Scientist: Our target is an AraC/XylS-type helix-turn-helix protein from Flavobacteriaceae, possibly just one domain of it. The site is mostly helical, with adjoining loops, and the binder is a nanobody.

Target: MIKKGIKEHKVTLTPEDIQIIRDVHDMIINNLDKDLPTLQDLARQKGTNEYKLKYGFKQIYGTTIFRFLIRERLRMARTLIQHSSLTIKQIIQMTGFKSKTHFSRAFKDKYGMSPTDLRL

Starting nanobody: QVQLVETGGGSVQAGDSLTLSCAASERNLLNRFVGWYRQVPGKEREPVAALSRNDDSTNYADSVEGRFTISRDNAKNTMYLRMSSLKPEDTAVYYCAALGPTSTTEWLLYWGQGTQVTVSS

Backbone model:
């Protein structure tokens, strides 16, 4: 009986493909404040295709590129709220969120409290 | 290993200028949030100046605004604090700080060991 990894997101990756996906991960970590290129543009820039990038990233890191970006932005924001003198407005700008409303909702969904509450 | 090293501290007279340097061991460490903090013995470490990567905006404590300037030289992987019109109340140990990820996917402020600035009246 053949058991299959039947899901379209299970992708075969060469060592070169894995390195490309690791490079994307590191690029995100180092540029959290910047807009992420479209998946198409990112794949072109890295010399891969959208399918490998999308499903390869999820296979290696266990989450989508977008979810990873938001998670890391929120983790960075939490540290700045707890340990810096920056205003919430400055922290939002540094973490690449485009609006206070979106930031506050995402932050509260992740941490169970508002950014202002964490600072108190 | 993430390392920050402050240099340039010393003893000066009120009204003098002094420039502090902070060298980072990793090339991307100073590309995010960076800042200067200071601590007088027996008191909490307080923020002095910060530089944001997003729009290169600066933030200064009210007590130093107009007198201190934070800057960054990416080619040298070094951050600076130019201090002018120094006052005795600026006497403190000065620390640089930089935001970076840990090996466990957390974000921390990394700190230098500090450099002493002493301003005599």
């Amino acid at each position: 009986m053949i058991k299959k990894g039947i899901k379209e997101h299970k992708v075969t990756l060469t060592p070169e493909d894995i390195q490309i996906i690791r490079d994307v991960h590191d690029m995100i970590i180092n540029n959290l404040d910047k807009d992420l290129p479209t998946l198409q543009d990112l794949a072109r820039q890295k010399g891969t295709n959208e399918y490998k990038l999308k499903y390869g990233f999820k296979q290696i890191y266990g989450t989508t590129i977008f979810r990873f970006l938001i998670r890391e932005r929120l983790r960075m924001a939490r540290t700045l709220i707890q340990h810096s003198s920056l205003t919430i407005k400055q922290i939002i700008q540094m973490t690449g969120f485009k609006s206070k409303t979106h930031f506050s909702r995402a932050f509260k969904d992740k941490y169970g409290m508002s950014p202002t509450d964490l600072r108190l | 290993q993430v390392q920050l090293v402050e240099t340039g501290g010393g003893s000066v007279q009120a009204g003098d200028s002094l420039t502090l340097s902070c060298a980072a061991s990793e090339r991307n460490l100073l590309n995010r949030f960076v800042g200067w903090y200071r601590q007088v013995p027996g008191k909490e470490r307080e923020p002095v100046a910060a530089l944001s990567r997003n729009d290169d905006s600066t933030n200064y404590a009210d007590s130093v605004e107009g007198r201190f300037t934070i800057s960054r030289d990416n080619a040298k992987n070094t951050m600076y604090l130019r201090m002018s019109s120094l006052k005795p109340e600026d006497t403190a140990v000065y620390y640089c700080a930089a935001l970076g990820p840990t090996s466990t996917t957390e974000w921390l402020l990394y700190w230098g060991q500090g450099t002493q600035v002493t301003v005599s009246s």

How do they meet?

Colleague: All structures and binding effects here are computed rather than measured. Numbering is sequential, with no antibody scheme. The binder's Trp107, in CDR3, lies against target Ile29, Leu32, Arg75 and Met76 and hydrogen-bonds to Glu72 and Thr79. Its Phe33 and Leu99 cover a largely hydrophobic patch around target Leu80.

Scientist: Suppose someone swaps in Asn54→Ser + Pro101→Leu. Is that an upgrade?

Colleague: Yes, a predicted upgrade, and this variant becomes the incumbent, our best so far. In CDR2, Ser54 makes a backbone hydrogen bond to target Asp33, which asparagine only grazes. In CDR3, leucine rests on target Ile29, which proline hardly reaches. Either mutation could be responsible.

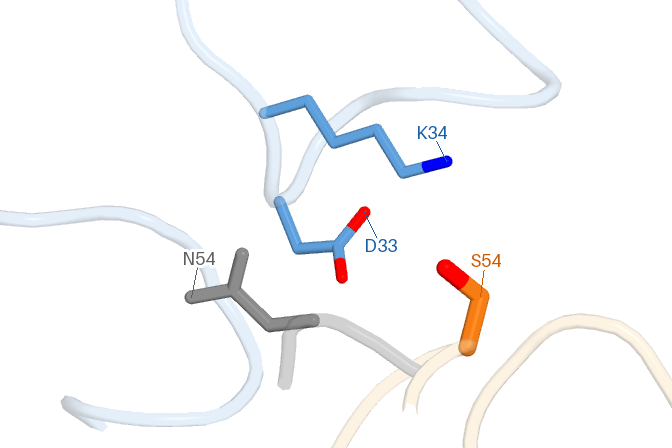
Asn54→Ser near target Asp33 and Lys34, with the old side chain gray, the new orange and the target blue. These views use one predicted model apiece and draw its polar contacts as dashes; the text goes by what most predictions agree on, which may be fewer bonds.

Scientist: Following Ser54→His + Leu109→Glu, how does binding compare with the incumbent?

Colleague: It is predicted to be far worse, with no reliable pose. The mutations replace the serine beside target Asp33 and the leucine against His83 and Ser84. Burying glutamate's charge might be costly.

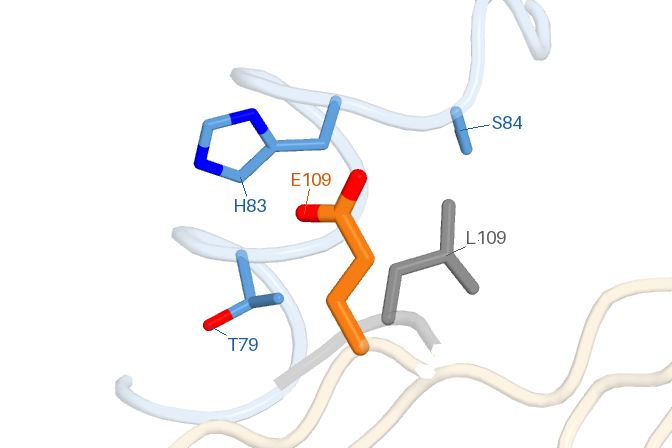
Leu109→Glu overlaid on the earlier pose, near target Thr79, His83 and Ser84.

Scientist: What does Leu99→Phe + Trp107→Ile do to the strength of the complex?

Colleague: It is expected to weaken it greatly, and the binder's placement is uncertain. Isoleucine lacks tryptophan's broad ring and its hydrogen-bond donor for target Glu72, while phenylalanine may crowd target Met76 and Leu80.

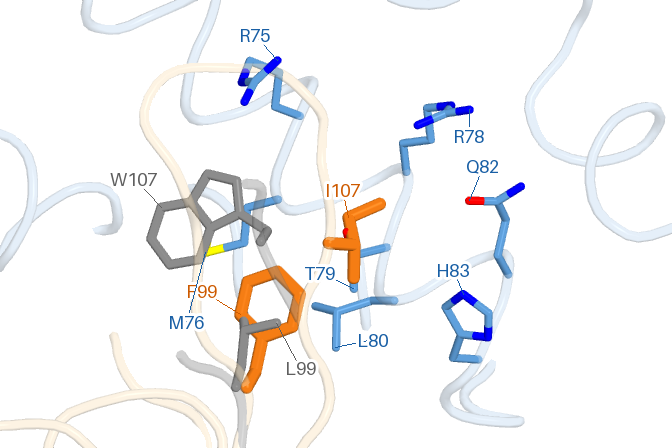
Trp107→Ile + Leu99→Phe on the earlier pose, near target Arg75, Met76, Thr79 and Leu80.

Scientist: Does Phe33→Tyr + Ser54→Asp push affinity up or down?

Colleague: Down, in the prediction. In CDR1, Tyr33 keeps phenylalanine's contacts with target Leu80, Leu86 and Met94 and adds Ser84. Asp54 hydrogen-bonds to target Gln93 instead of Asp33, which gains a salt bridge with binder Arg53. These contacts don't explain the decline.

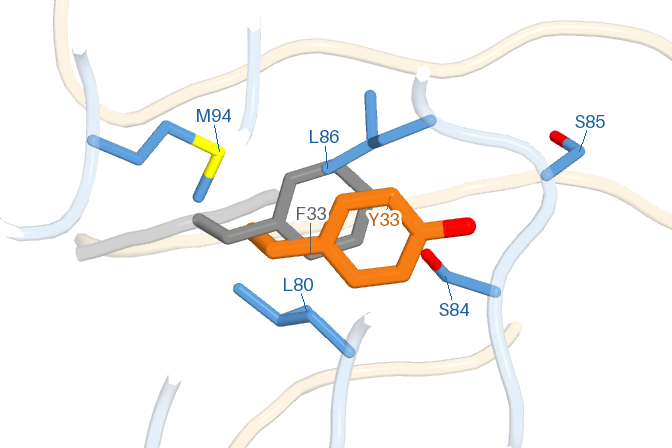
Phe33→Tyr among target Leu80, Ser84, Leu86 and Met94.

Scientist: Should I worry about Phe33→Arg + Leu99→Phe?

Colleague: Yes, binding is predicted to worsen sharply, and no trustworthy pose emerges. Arginine may bring an unwelcome charge to the patch around target Leu80. However, both variants carrying Phe99 fare badly, so the blame is unclear.

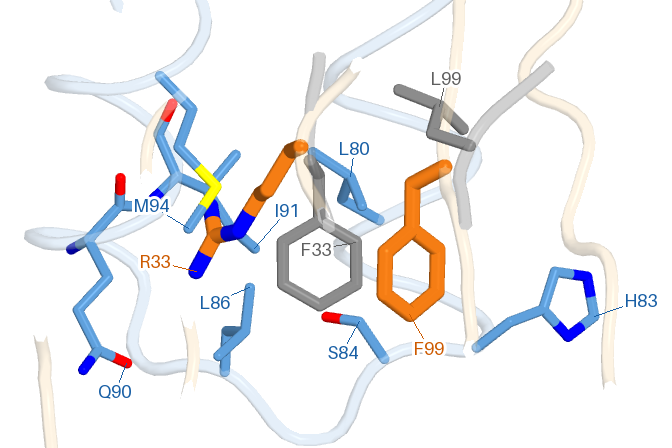
Phe33→Arg + Leu99→Phe on the earlier pose, near target Leu80, Leu86 and Met94.

Scientist: Would Leu51→Phe + Arg53→Glu + Thr105→Gln be an upgrade?

Colleague: No, a predicted downgrade. Binder position 51 has no lasting contact either way, and 105 keeps its backbone hydrogen bond to target Arg75. Glu53 loses arginine's contact with target Asp33, perhaps through charge repulsion. Binder Arg32 also loses its hydrogen bond to target Asn30.

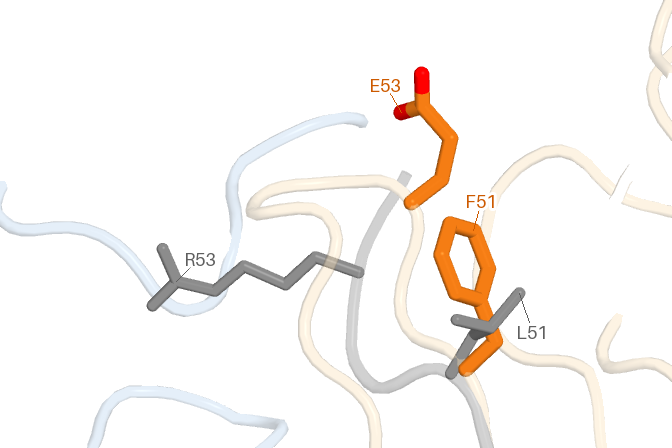
Arg53→Glu + Leu51→Phe, with no target residue close enough to draw.

Scientist: How does the binder compare after Asn59→Leu?

Colleague: It is predicted to bind better and becomes the incumbent. This CDR2 position goes from no stable contact to resting against target Gln90 and Met94, plausibly burying more nonpolar surface.

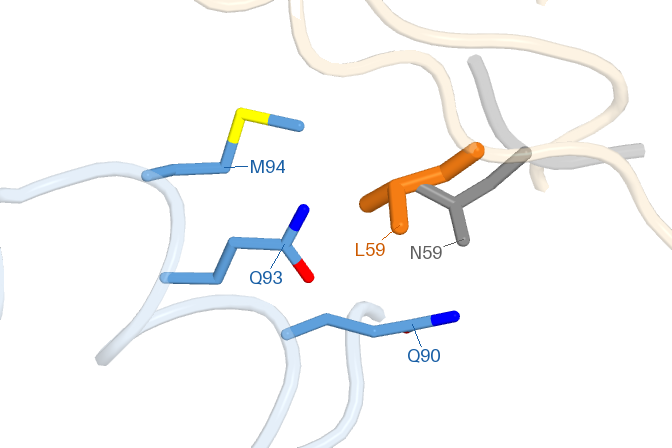
Asn59→Leu beside target Gln90, Gln93 and Met94.

Scientist: What does Arg32→Lys + Leu59→Phe + Leu109→Gln do to the complex?

Colleague: It weakens it severely in the prediction, leaving no dependable pose. Lysine might miss arginine's hydrogen bond to target Asn30, phenylalanine might crowd Gln90, and glutamine might fit less snugly on His83. Their effects can't be separated.

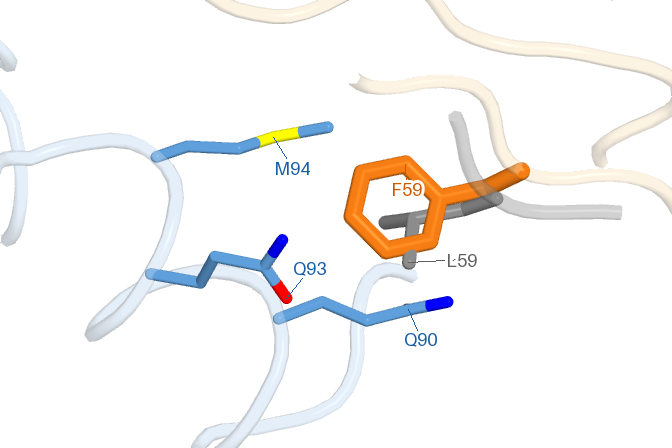
Leu59→Phe near target Gln90, Gln93 and Met94.

Scientist: Which way does Leu30→Asn move affinity?

Colleague: Down, as computed. Neither side chain at this CDR1 position touches the target consistently, and binder Asn31 gains contact with target Asn30, so the interface offers no clear reason.

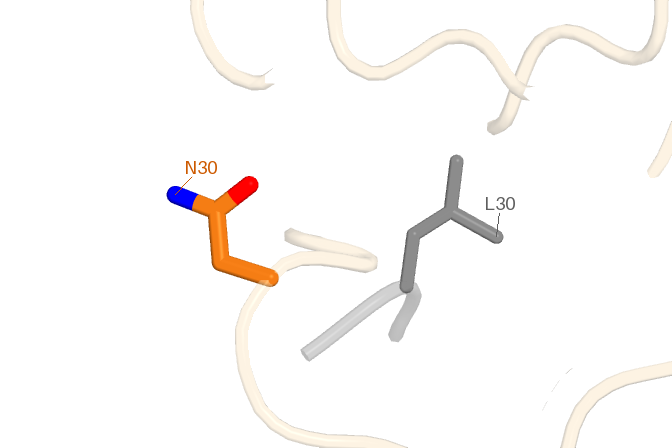
Leu30→Asn, with no target residue near enough to show.

Scientist: Is Leu99→Ile + Leu109→Phe any cause for concern?

Colleague: No, it is expected to enhance binding and becomes the incumbent. Ile99 retains leucine's contacts with target Met76, Thr79 and Leu80. Phe109 keeps target His83 and Ser84 and also reaches Leu80. Binder Arg53 gains a salt bridge to target Asp33 and a hydrogen bond to Gln93's backbone. Fuller packing and better charge pairing may both contribute.

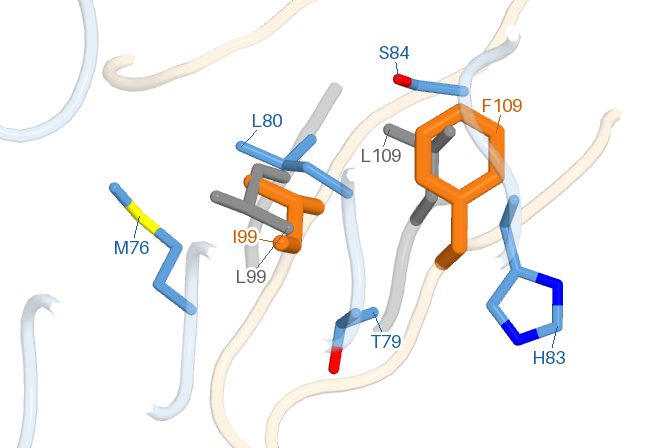
Leu109→Phe + Leu99→Ile against target Met76, Thr79, Leu80, His83 and Ser84.

Scientist: Suppose Leu59→Glu + Leu101→Asp goes in. An upgrade?

Colleague: No, a large predicted downgrade. Glu59 trades packing on target Gln90 for a hydrogen bond, while Asp101 only brushes Ile29. A carboxylate is probably a poor substitute for leucine against that hydrophobic residue.

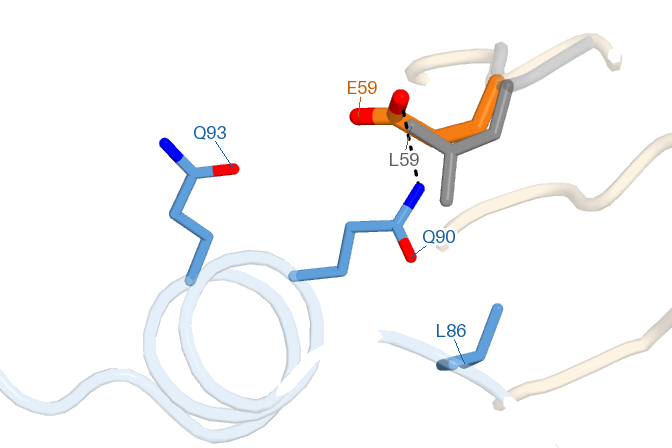
Leu59→Glu near target Leu86, Gln90 and Gln93.

Scientist: How does Ile99→Val compare with the incumbent?

Colleague: Its modelled binding is worse. One carbon smaller, valine keeps target Met76 and Thr79 but loses Leu80, suggesting that reach matters here. Binder Arg53 also loses its salt bridge and sits near the like-charged target Lys34.

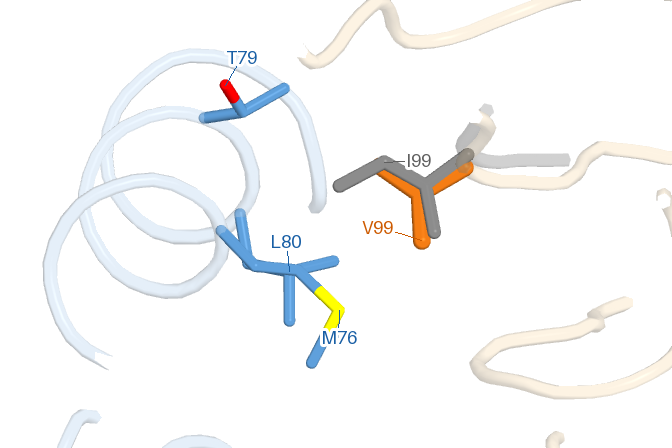
Ile99→Val beside target Met76, Thr79 and Leu80.

Scientist: What does Leu59→Asn + Ile99→Leu + Trp107→Tyr do to binding strength?

Colleague: It is predicted to reduce it greatly. Asn59 only skims target Gln90, and Leu99 keeps isoleucine's partners. Tyr107 preserves the hydrogen bonds to target Glu72 and Thr79 but loses Ile29 and Leu32, hinting that tryptophan's breadth matters too.

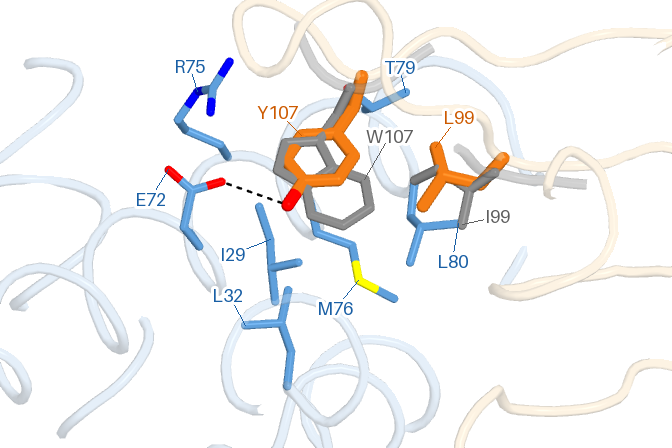
Trp107→Tyr + Ile99→Leu among target Ile29, Leu32, Glu72, Met76 and Leu80.

Scientist: In your view, does Asn31→Ser + Leu101→Gly raise or lower affinity?

Colleague: It lowers predicted affinity. Binder position 31 grazes target Asn30 either way. Glycine gives up leucine's packing on target Ile29, which seems the likelier cause.

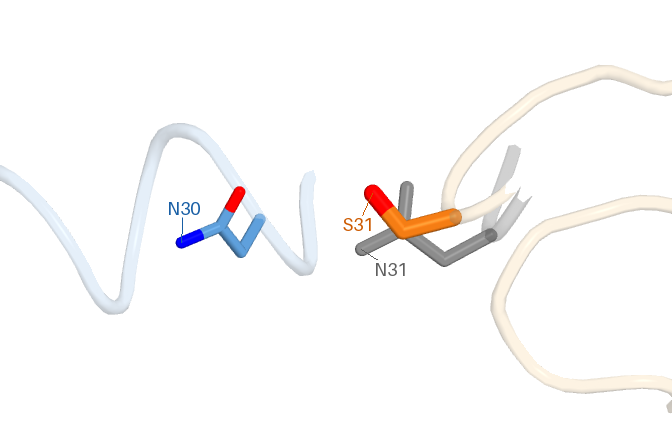
Asn31→Ser beside target Asn30.

Scientist: Should Leu30→Asn + Leu59→Asn + Thr105→Gly worry me?

Colleague: No, binding is predicted to improve, making this the incumbent. The pose shifts. Binder position 30, previously unengaged, now touches target Ile29 and hydrogen-bonds to target Asn30. Asn59 still contacts target Gln90, and Gly105 keeps the backbone bond to Arg75. Binder Arg32 leaves target Asn30 for a salt bridge with Asp33 and a bond to Met94's backbone, while binder Phe33 loses target Leu80 and Leu86.

As single changes in earlier variants, asparagine fares worse than leucine at both 30 and 59, so context seems to matter. Glycine's flexibility might permit the shift, but no variant isolates it.

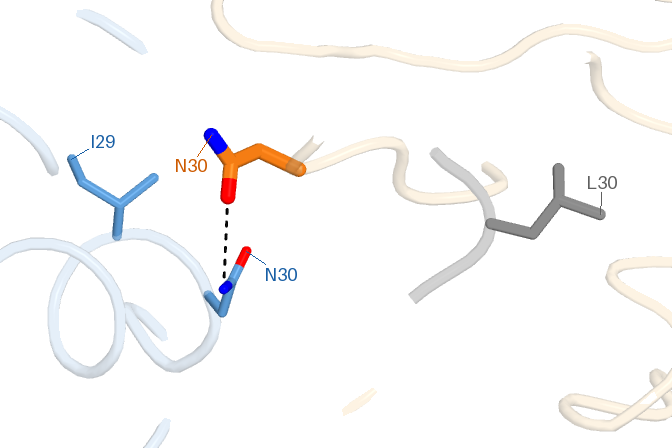
Leu30→Asn beside target Ile29 and Asn30, with the old binder overlaid on the new pose.

Scientist: Would swapping in Leu101→Gly + Leu108→Arg be an upgrade?

Colleague: No, a steep predicted downgrade. Glycine again loses target Ile29. Arg108, like leucine, scarcely meets target Thr79, so its share is unclear.

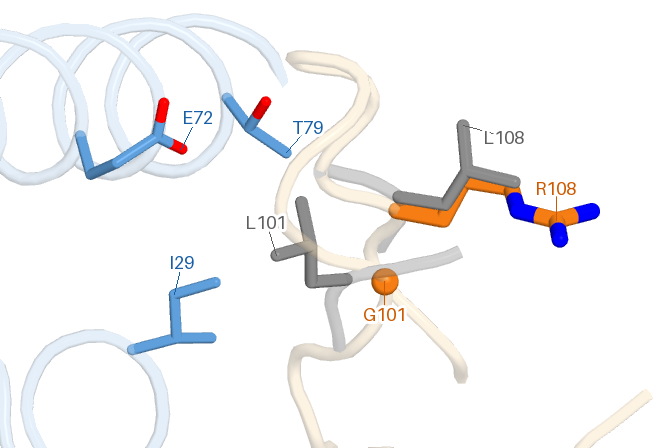
Leu101→Gly + Leu108→Arg near target Ile29, Glu72 and Thr79.

Scientist: Which design comes out best overall?

Colleague: The one carrying Leu30→Asn + Asn54→Ser + Leu99→Ile + Pro101→Leu + Thr105→Gly + Leu109→Phe, with position 59 back to asparagine. It is predicted to bind far better than the start, with a confidently modelled interface.

Final nanobody: QVQLVETGGGSVQAGDSLTLSCAASERNLNNRFVGWYRQVPGKEREPVAALSRSDDSTNYADSVEGRFTISRDNAKNTMYLRMSSLKPEDTAVYYCAAIGLTSTGEWLFYWGQGTQVTVSS

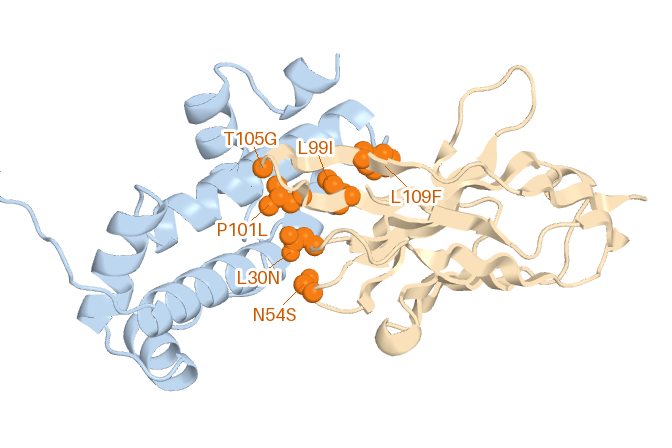
The final complex, with the target pale blue, the binder pale orange and the mutated side chains as orange spheres.

Scientist: So what does this target want from a binder?

Colleague: The predictions favor a hydrophobic CDR3 face: Trp107 spanning target Ile29, Leu32 and Met76 while bonding to Glu72, Leu101 on target Ile29, an aliphatic residue at 99 long enough to reach target Leu80, and Phe109 against target Leu80 and His83. Position 105 bonds through its backbone, so glycine can serve.

Around that face they favor polar partners: binder Arg32 and Ser54 for target Asp33 and, in the shifted pose, binder Asn30 for target Asn30. The best residue at binder position 59 appears to depend on context.

They disfavor valine at 99. With less certainty, since these mutations come in combinations, they also disfavor phenylalanine at 99, a smaller residue at 107, glycine at 101, glutamate at 53, and charge at 33, 101 or 109.